Scientist: The target is a YbaB/EbfC family nucleoid-associated protein from the Patescibacteria group.

Target sequence: MFNKLKQFRDLKNQAKTLQNALAQESVEYEKGGVKVVMNGNMEITELIISPKTAKEALPRLLTEVINETIKRAQKTMAKKVQEMGGLGKMSNFQ

Starting minibinder: SLQERYERVMERAETPMRRLPGSDEGIAAAARYMAPLLRGLIAAESPEEAIEAIAEFAERMERVLQ

Structure prediction before any mutation:
Amino acid sequence: MFNKLKQFRDLKNQAKTLQNALAQESVEYEKGGVKVVMNGNMEITELIISPKTAKEALPRLLTEVINETIKRAQKTMAKKVQEMGGLGKMSNFQ
Amino acid sequence: SLQERYERVMERAETPMRRLPGSDEGIAAAARYMAPLLRGLIAAESPEEAIEAIAEFAERMERVLQ
């Protein structure tokens, strides 16, 4: 009982640690006056739209910029997980 | 035992993570399923729930990388 609870808490803490590490990674992409910044947990942290960007272009630009930023965030997340030793650094249950 | 279950699911999850640099599809799948895994582990209320979250991640990765 004691060892199971400690290992369970350690696993949860390591998941939180990885999530926090991914939150500190940042990627961005900009096109046509639309800029999206995203962290490694796939969260948009900034969205900037130039006042010069035509309103008619926004749906297409946002779609393209968001999707490209997601691709960049996915690559960054994968690299960060590998740099931290993957899932194998999580605690064992006993 | 619970430890044996954990070791098996963790090994299943680690195998596809070691192959991530080999394909864009693998990278996208890992990123897509990692966030739910982390949320599931953080939200888990028992070791059994945590093991299930890891197993679900491993199953999803295996399907994508087959």

Colleague: Every structure and every effect on binding here is computed rather than measured.

Scientist: What does Met34Asp do in the binder's second helix, where the methionine packs against the target's Met77 and Val81?

Colleague: The modelled interaction gets weaker. Aspartate keeps Met77 but loses Val81, and the binder's Glu14 lets go of target Gly88. A short, charged side chain probably suits this greasy patch poorly.

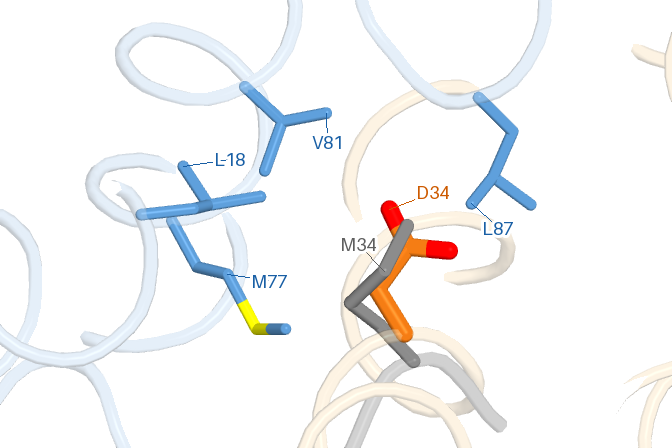
Met34Asp beside target Met77 and Val81, with the old side chain gray, the new one orange and target residues blue. The close-ups each come from a single predicted structure, whose polar contacts are dashed; a bond that most other predictions lack is treated as absent in the text.

Scientist: And Glu14Ser with Ser46Ile? Glu14, in the first helix, touches target Leu87 and hydrogen-bonds to the Gly88 backbone, while Ser46, in a loop, grazes target Phe8.

Colleague: That variant is predicted to bind far more weakly. It has no reliable placement on the target, and this pair alone cannot show which substitution is responsible.

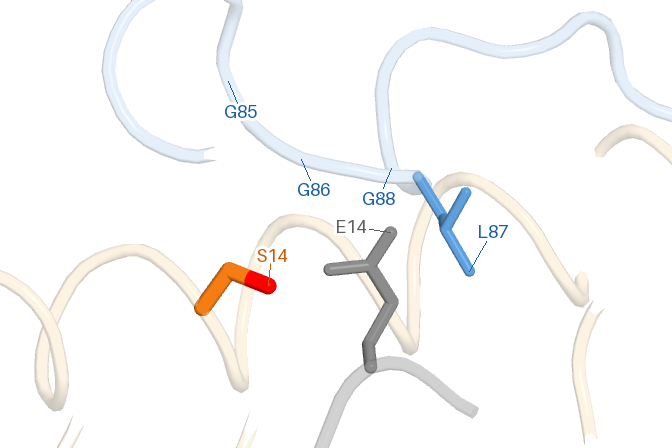
Glu14Ser, overlaid on the parent's pose, near target Leu87 and Gly88.

Scientist: Ile51 in the third helix has no lasting target contact. What about Ile51Leu?

Colleague: Predicted binding stays about the same. Leucine also stays off the target, and losing the binder's Glu14 hydrogen bond carries no evident cost. The parent sequence keeps isoleucine.

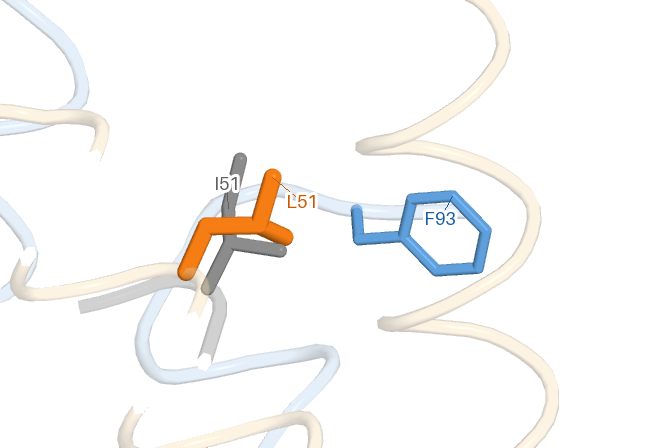
Ile51Leu with target Phe93.

Scientist: Ala30 in the second helix only brushes target Met77. How does Ala30Phe fare?

Colleague: It is expected to be a stronger binder and becomes the parent sequence. The ring packs against target Ala78 and Val81, probably covering hydrophobic surface that alanine cannot reach. Contacts with the target's loop also shift: binder Met17 gains Gly86, and Leu41 replaces Phe57 against Leu87.

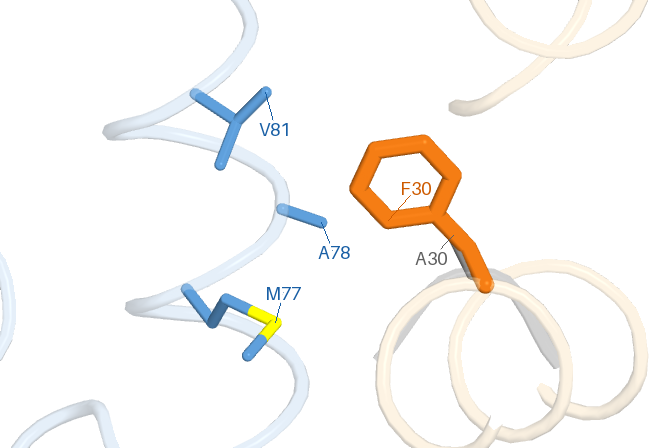
Ala30Phe beside target Met77, Ala78 and Val81.

Scientist: What about Ala44Tyr with Glu45Met, in the loop after that helix? Ala44 rests on target Phe8 and its backbone hydrogen-bonds to Lys12; Glu45 just skims Phe8.

Colleague: Together they are predicted to bind worse. Neither new residue holds a target contact, and binder Ile42 also loses its backbone bond to Lys12. The loop probably sits less snugly, though either substitution could be the cause.

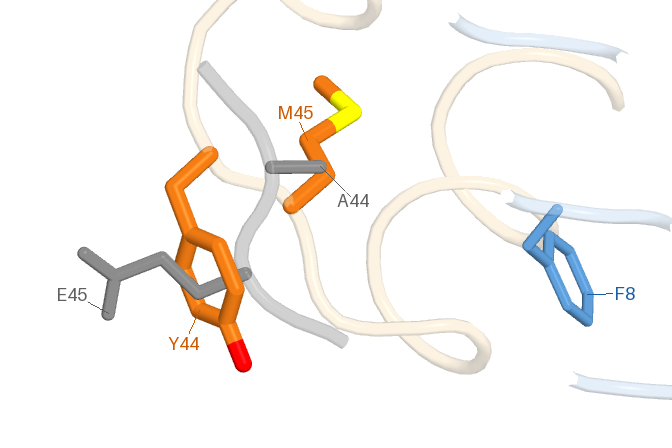
Ala44Tyr and Glu45Met near target Phe8.

Scientist: Met17 in the first helix lies against target Gly86. Does Met17Gln matter?

Colleague: The modelled interaction is essentially unchanged, so methionine stays. Glutamine packs on target Leu87 and hydrogen-bonds to its backbone, perhaps trading one modest contact for another.

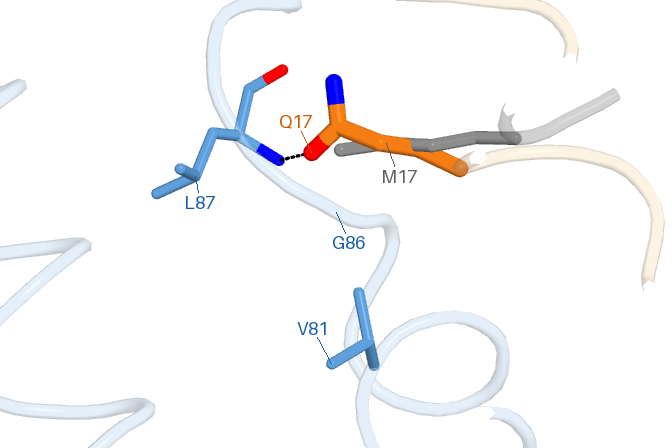
Met17Gln near target Gly86 and Leu87.

Scientist: And Pro16Ala next door, where the proline makes no persistent target contact?

Colleague: It is predicted to bind about as well and is not kept. Alanine makes no lasting contact either. Elsewhere, binder Met34 and Phe57 gain target Leu87 while Met17, Leu20 and Leu41 each lose a contact, changes that seem to balance.

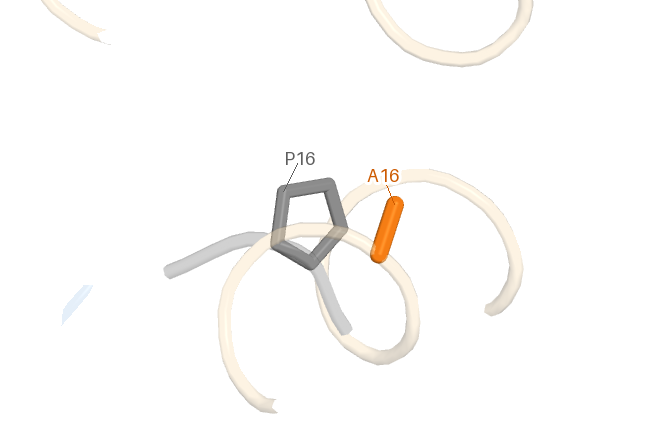
Pro16Ala, with no target residue close enough to draw.

Scientist: What happens with Ser46Leu alone, at the serine that grazes target Phe8?

Colleague: The modelled interaction gets much weaker, with no dependable pose. Serine's slight contact doesn't explain that. Since the Ser46Ile variant behaves similarly, I suspect a small polar residue helps shape this loop or cap the third helix.

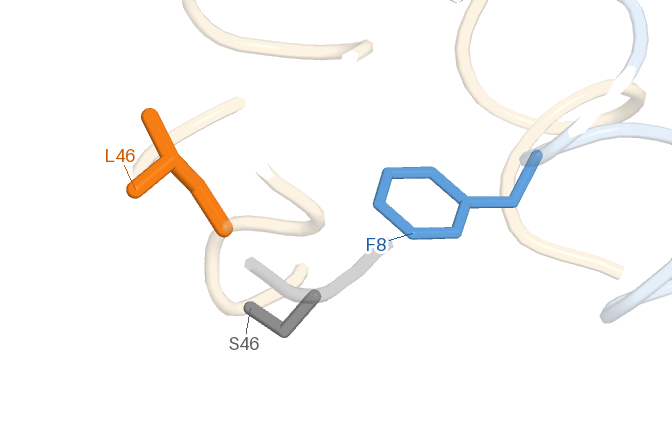
Ser46Leu, overlaid on the parent's pose, near target Phe8.

Scientist: Near the binder's N-terminus, Gln3 now only brushes target Gln7. What of Gln3Phe?

Colleague: Predicted binding hardly moves, and glutamine stays. The ring makes the same glancing contact, so it apparently finds little surface to cover.

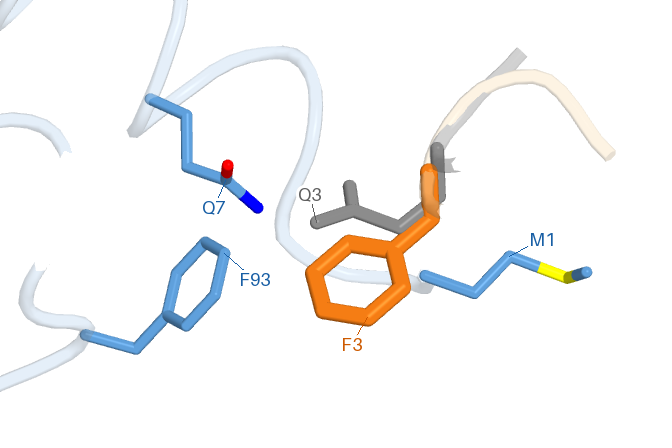
Gln3Phe with target Met1, Gln7 and Phe93.

Scientist: Leu41, late in the second helix, packs against target Leu11, Ala15 and Leu87. What does Leu41Asp do?

Colleague: This variant is expected to be a far weaker binder. No convincing complex emerges. Leucine bridges a target helix and loop, and burying a carboxylate among those nonpolar residues is probably very costly.

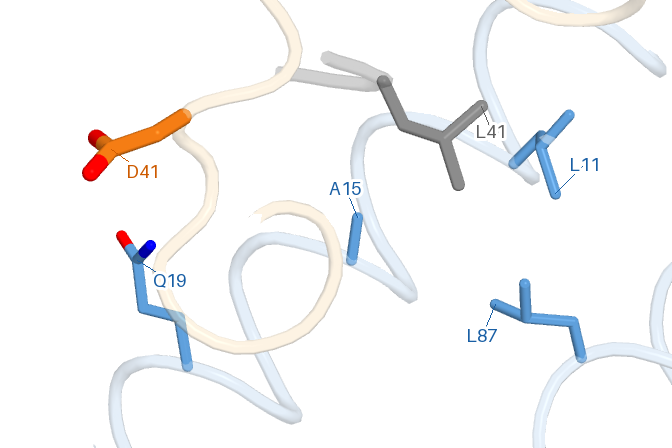
Leu41Asp, overlaid on the parent's pose, near target Leu11, Ala15 and Leu87.

Scientist: How about Ala35Thr, midway along that helix, where alanine lightly touches target Met77?

Colleague: It is predicted to bind more tightly, so threonine joins the parent sequence. It brushes target Met42 as well as Met77. It may fill a small gap, but such faint contacts don't fully explain the gain.

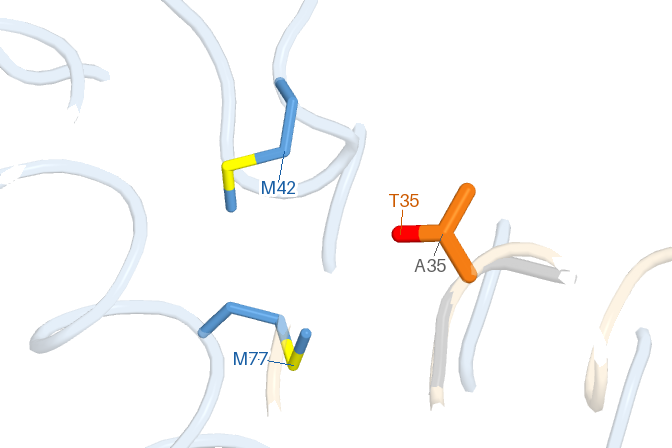
Ala35Thr near target Met42 and Met77.

Scientist: And Ala28Tyr with Ala31Met, in the same helix? Ala28 skims target Gln74, and Ala31 packs against Gln74 and Met77.

Colleague: The pair is predicted to bind worse. Tyrosine reaches target Lys71, Gln74 and Lys75, and methionine adds Ala78 and Val81, but binder Phe30 and Met34 both lose Met77. The added bulk may displace neighbours that already fit well.

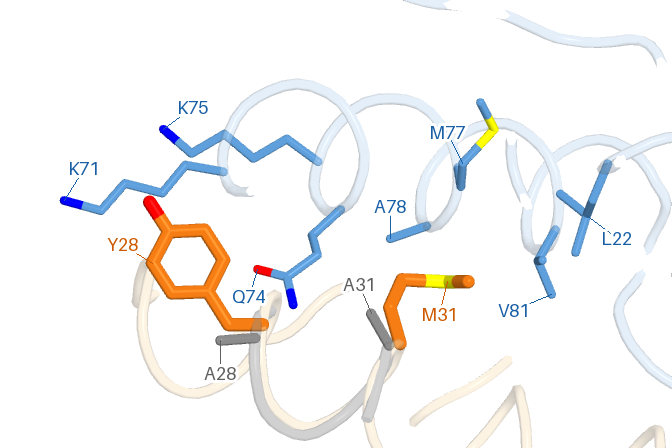
Ala28Tyr and Ala31Met near target Lys71, Gln74, Lys75, Met77, Ala78 and Val81.

Scientist: What about Ile27Thr with Leu38Phe, also in the second helix? Ile27 lies against target Gln74, Lys75 and Ala78, and Leu38 against Ala15 and Leu18.

Colleague: The modelled interaction weakens. Threonine loses Ala78, phenylalanine adds target Leu22, and binder Phe30 slips off Met77. Reduced packing at one position or crowding at the other could be responsible.

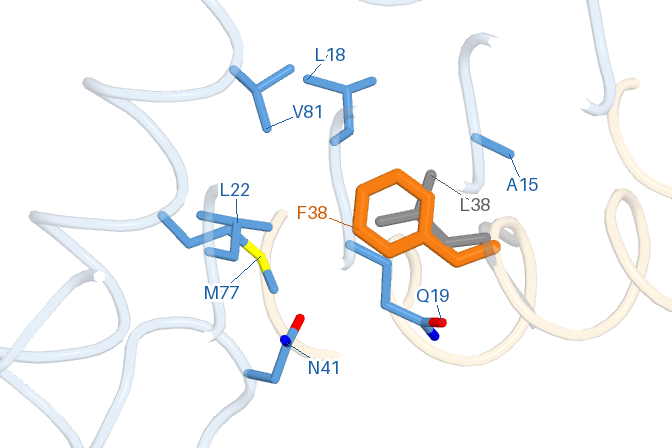
Leu38Phe near target Ala15, Leu18 and Leu22.

Scientist: Take Met10Gln with Ile42Asp. Met10, in the first helix, touches target Leu87. Ile42, ending the second, packs on target Ala15, Lys16 and Gln19, with a backbone bond to Lys12.

Colleague: I'd expect a weaker binder from that prediction. Glutamine moves to target Met90, and aspartate keeps the backbone bond but none of the packing. Binder Arg18 also loses its backbone bond to target Gln82. Lost hydrophobic contact is a likely cause, at either position or both.

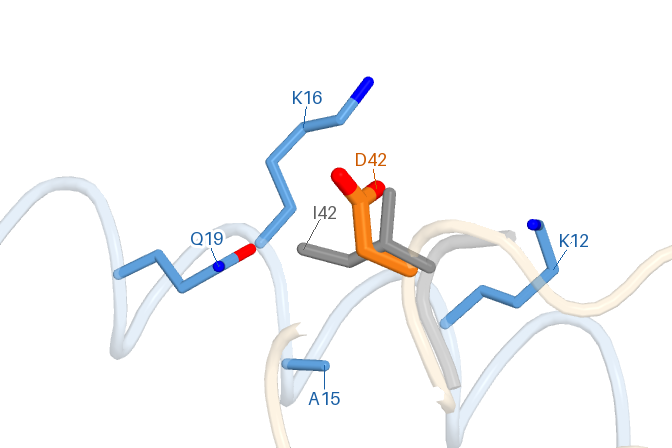
Ile42Asp near target Lys12, Ala15, Lys16 and Gln19.

Scientist: Met17 now touches both Gly86 and Leu87 of the target. What does Met17Glu give?

Colleague: It is predicted to bind more weakly, although glutamate keeps both contacts and adds a hydrogen bond to the Leu87 backbone. Glutamine makes a similar bond without penalty in an earlier parent sequence, so the charge may be the problem.

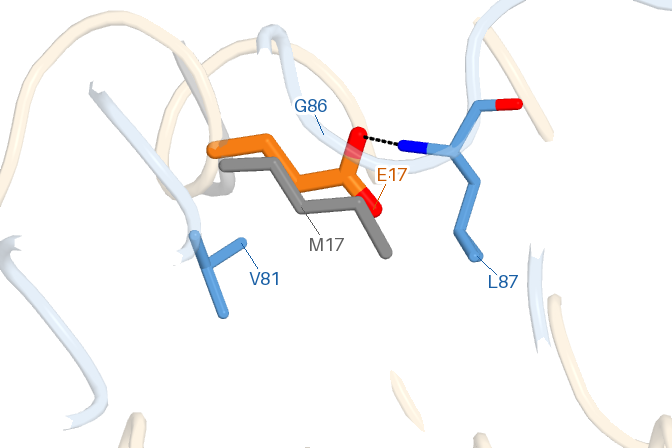
Met17Glu near target Gly86 and Leu87.

Scientist: And Glu14Gln with Pro36Ala? Glu14 by now only grazes target Leu87 and Gly88, and Pro36, within the second helix, has no stable target contact.

Colleague: The modelled interaction gets stronger, and both enter the parent sequence. Glutamine brushes target Gly85, alanine stays off the target, and binder Asp24 gains a salt bridge to target Lys71. Removing proline may regularize the helix, or removing a charge may suit the target's loop; their contributions can't be separated.

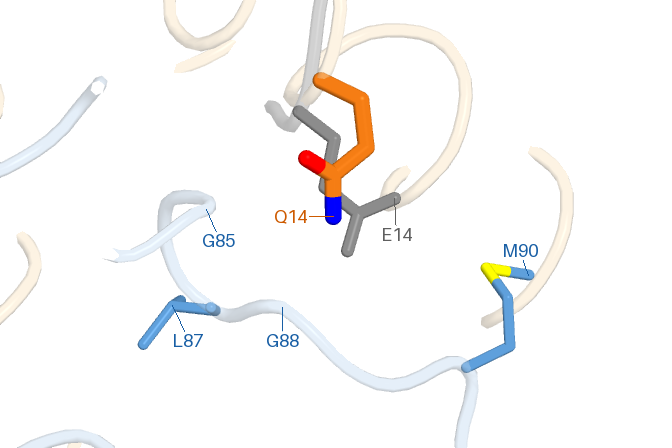
Glu14Gln near target Gly85, Leu87 and Gly88.

Scientist: Ala31 sits against target Gln74. What about Ala31Trp?

Colleague: That variant is predicted to bind worse, so alanine stays. Tryptophan adds target Met42 and Met77, but binder Asp24 loses its packing on Lys71. As with the Ala31Met pair, bulk here may push the helices out of their best fit.

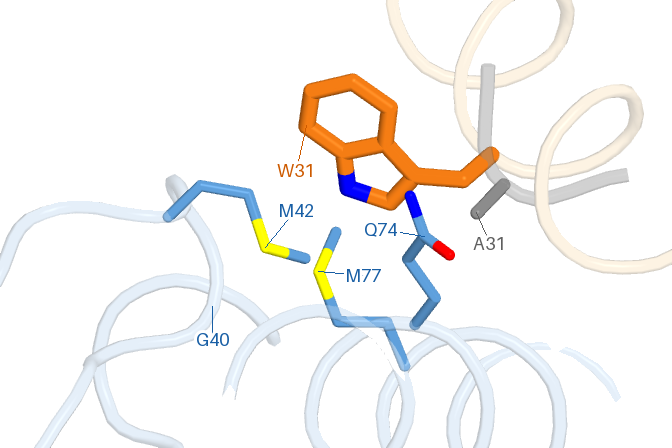
Ala31Trp near target Met42, Gln74 and Met77.

Scientist: Which design comes out best overall?

Colleague: The one carrying Glu14Gln, Ala30Phe, Ala35Thr and Pro36Ala. It is predicted to bind far more tightly than the starting design, with a confidently modelled interface.

Final sequence: SLQERYERVMERAQTPMRRLPGSDEGIAAFARYMTALLRGLIAAESPEEAIEAIAEFAERMERVLQ

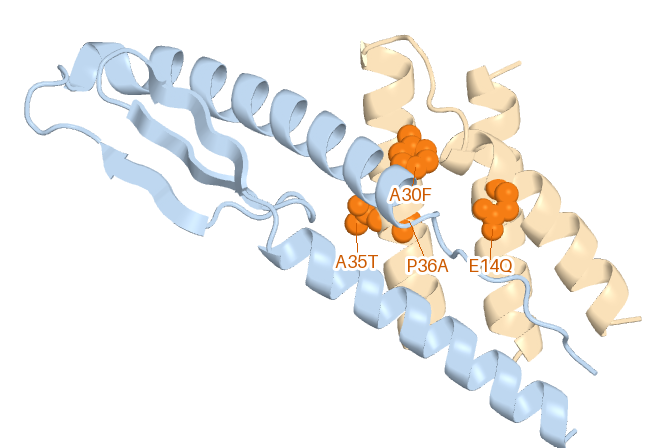
The final complex, with the target pale blue, the binder pale orange and side chains that differ from the start as orange spheres.

Scientist: So what does this target want from a binder?

Colleague: The predictions favor a hydrophobic helix face spanning two target helices. Binder Ile27, Phe30 and Met34 cover the stretch from target Gln74 to Val81, while Leu38, Leu41 and Ile42 cover Leu11 to Gln19. Single substitutions best support an aromatic ring at binder position 30, nonpolar side chains at 34 and 41, alanine at 31 and threonine at 35.

Around that core, binder Met10, Met17 and Leu37 meet target Leu87, and Asp24 forms salt bridges with target Lys71 and Lys75. Binder Ala44, Pro47 and Ala50 rest on target Phe8, with the Ile42 and Ala44 backbones bonding to target Lys12. Gln14 and Ala36 are favored as a pair.

The predictions argue against acidic residues at binder positions 17, 34 and 41, bulk at 31, and large hydrophobic residues in the loop from 44 to 46, especially in place of Ser46. Extra contacts seem to help only when the surrounding fit is preserved.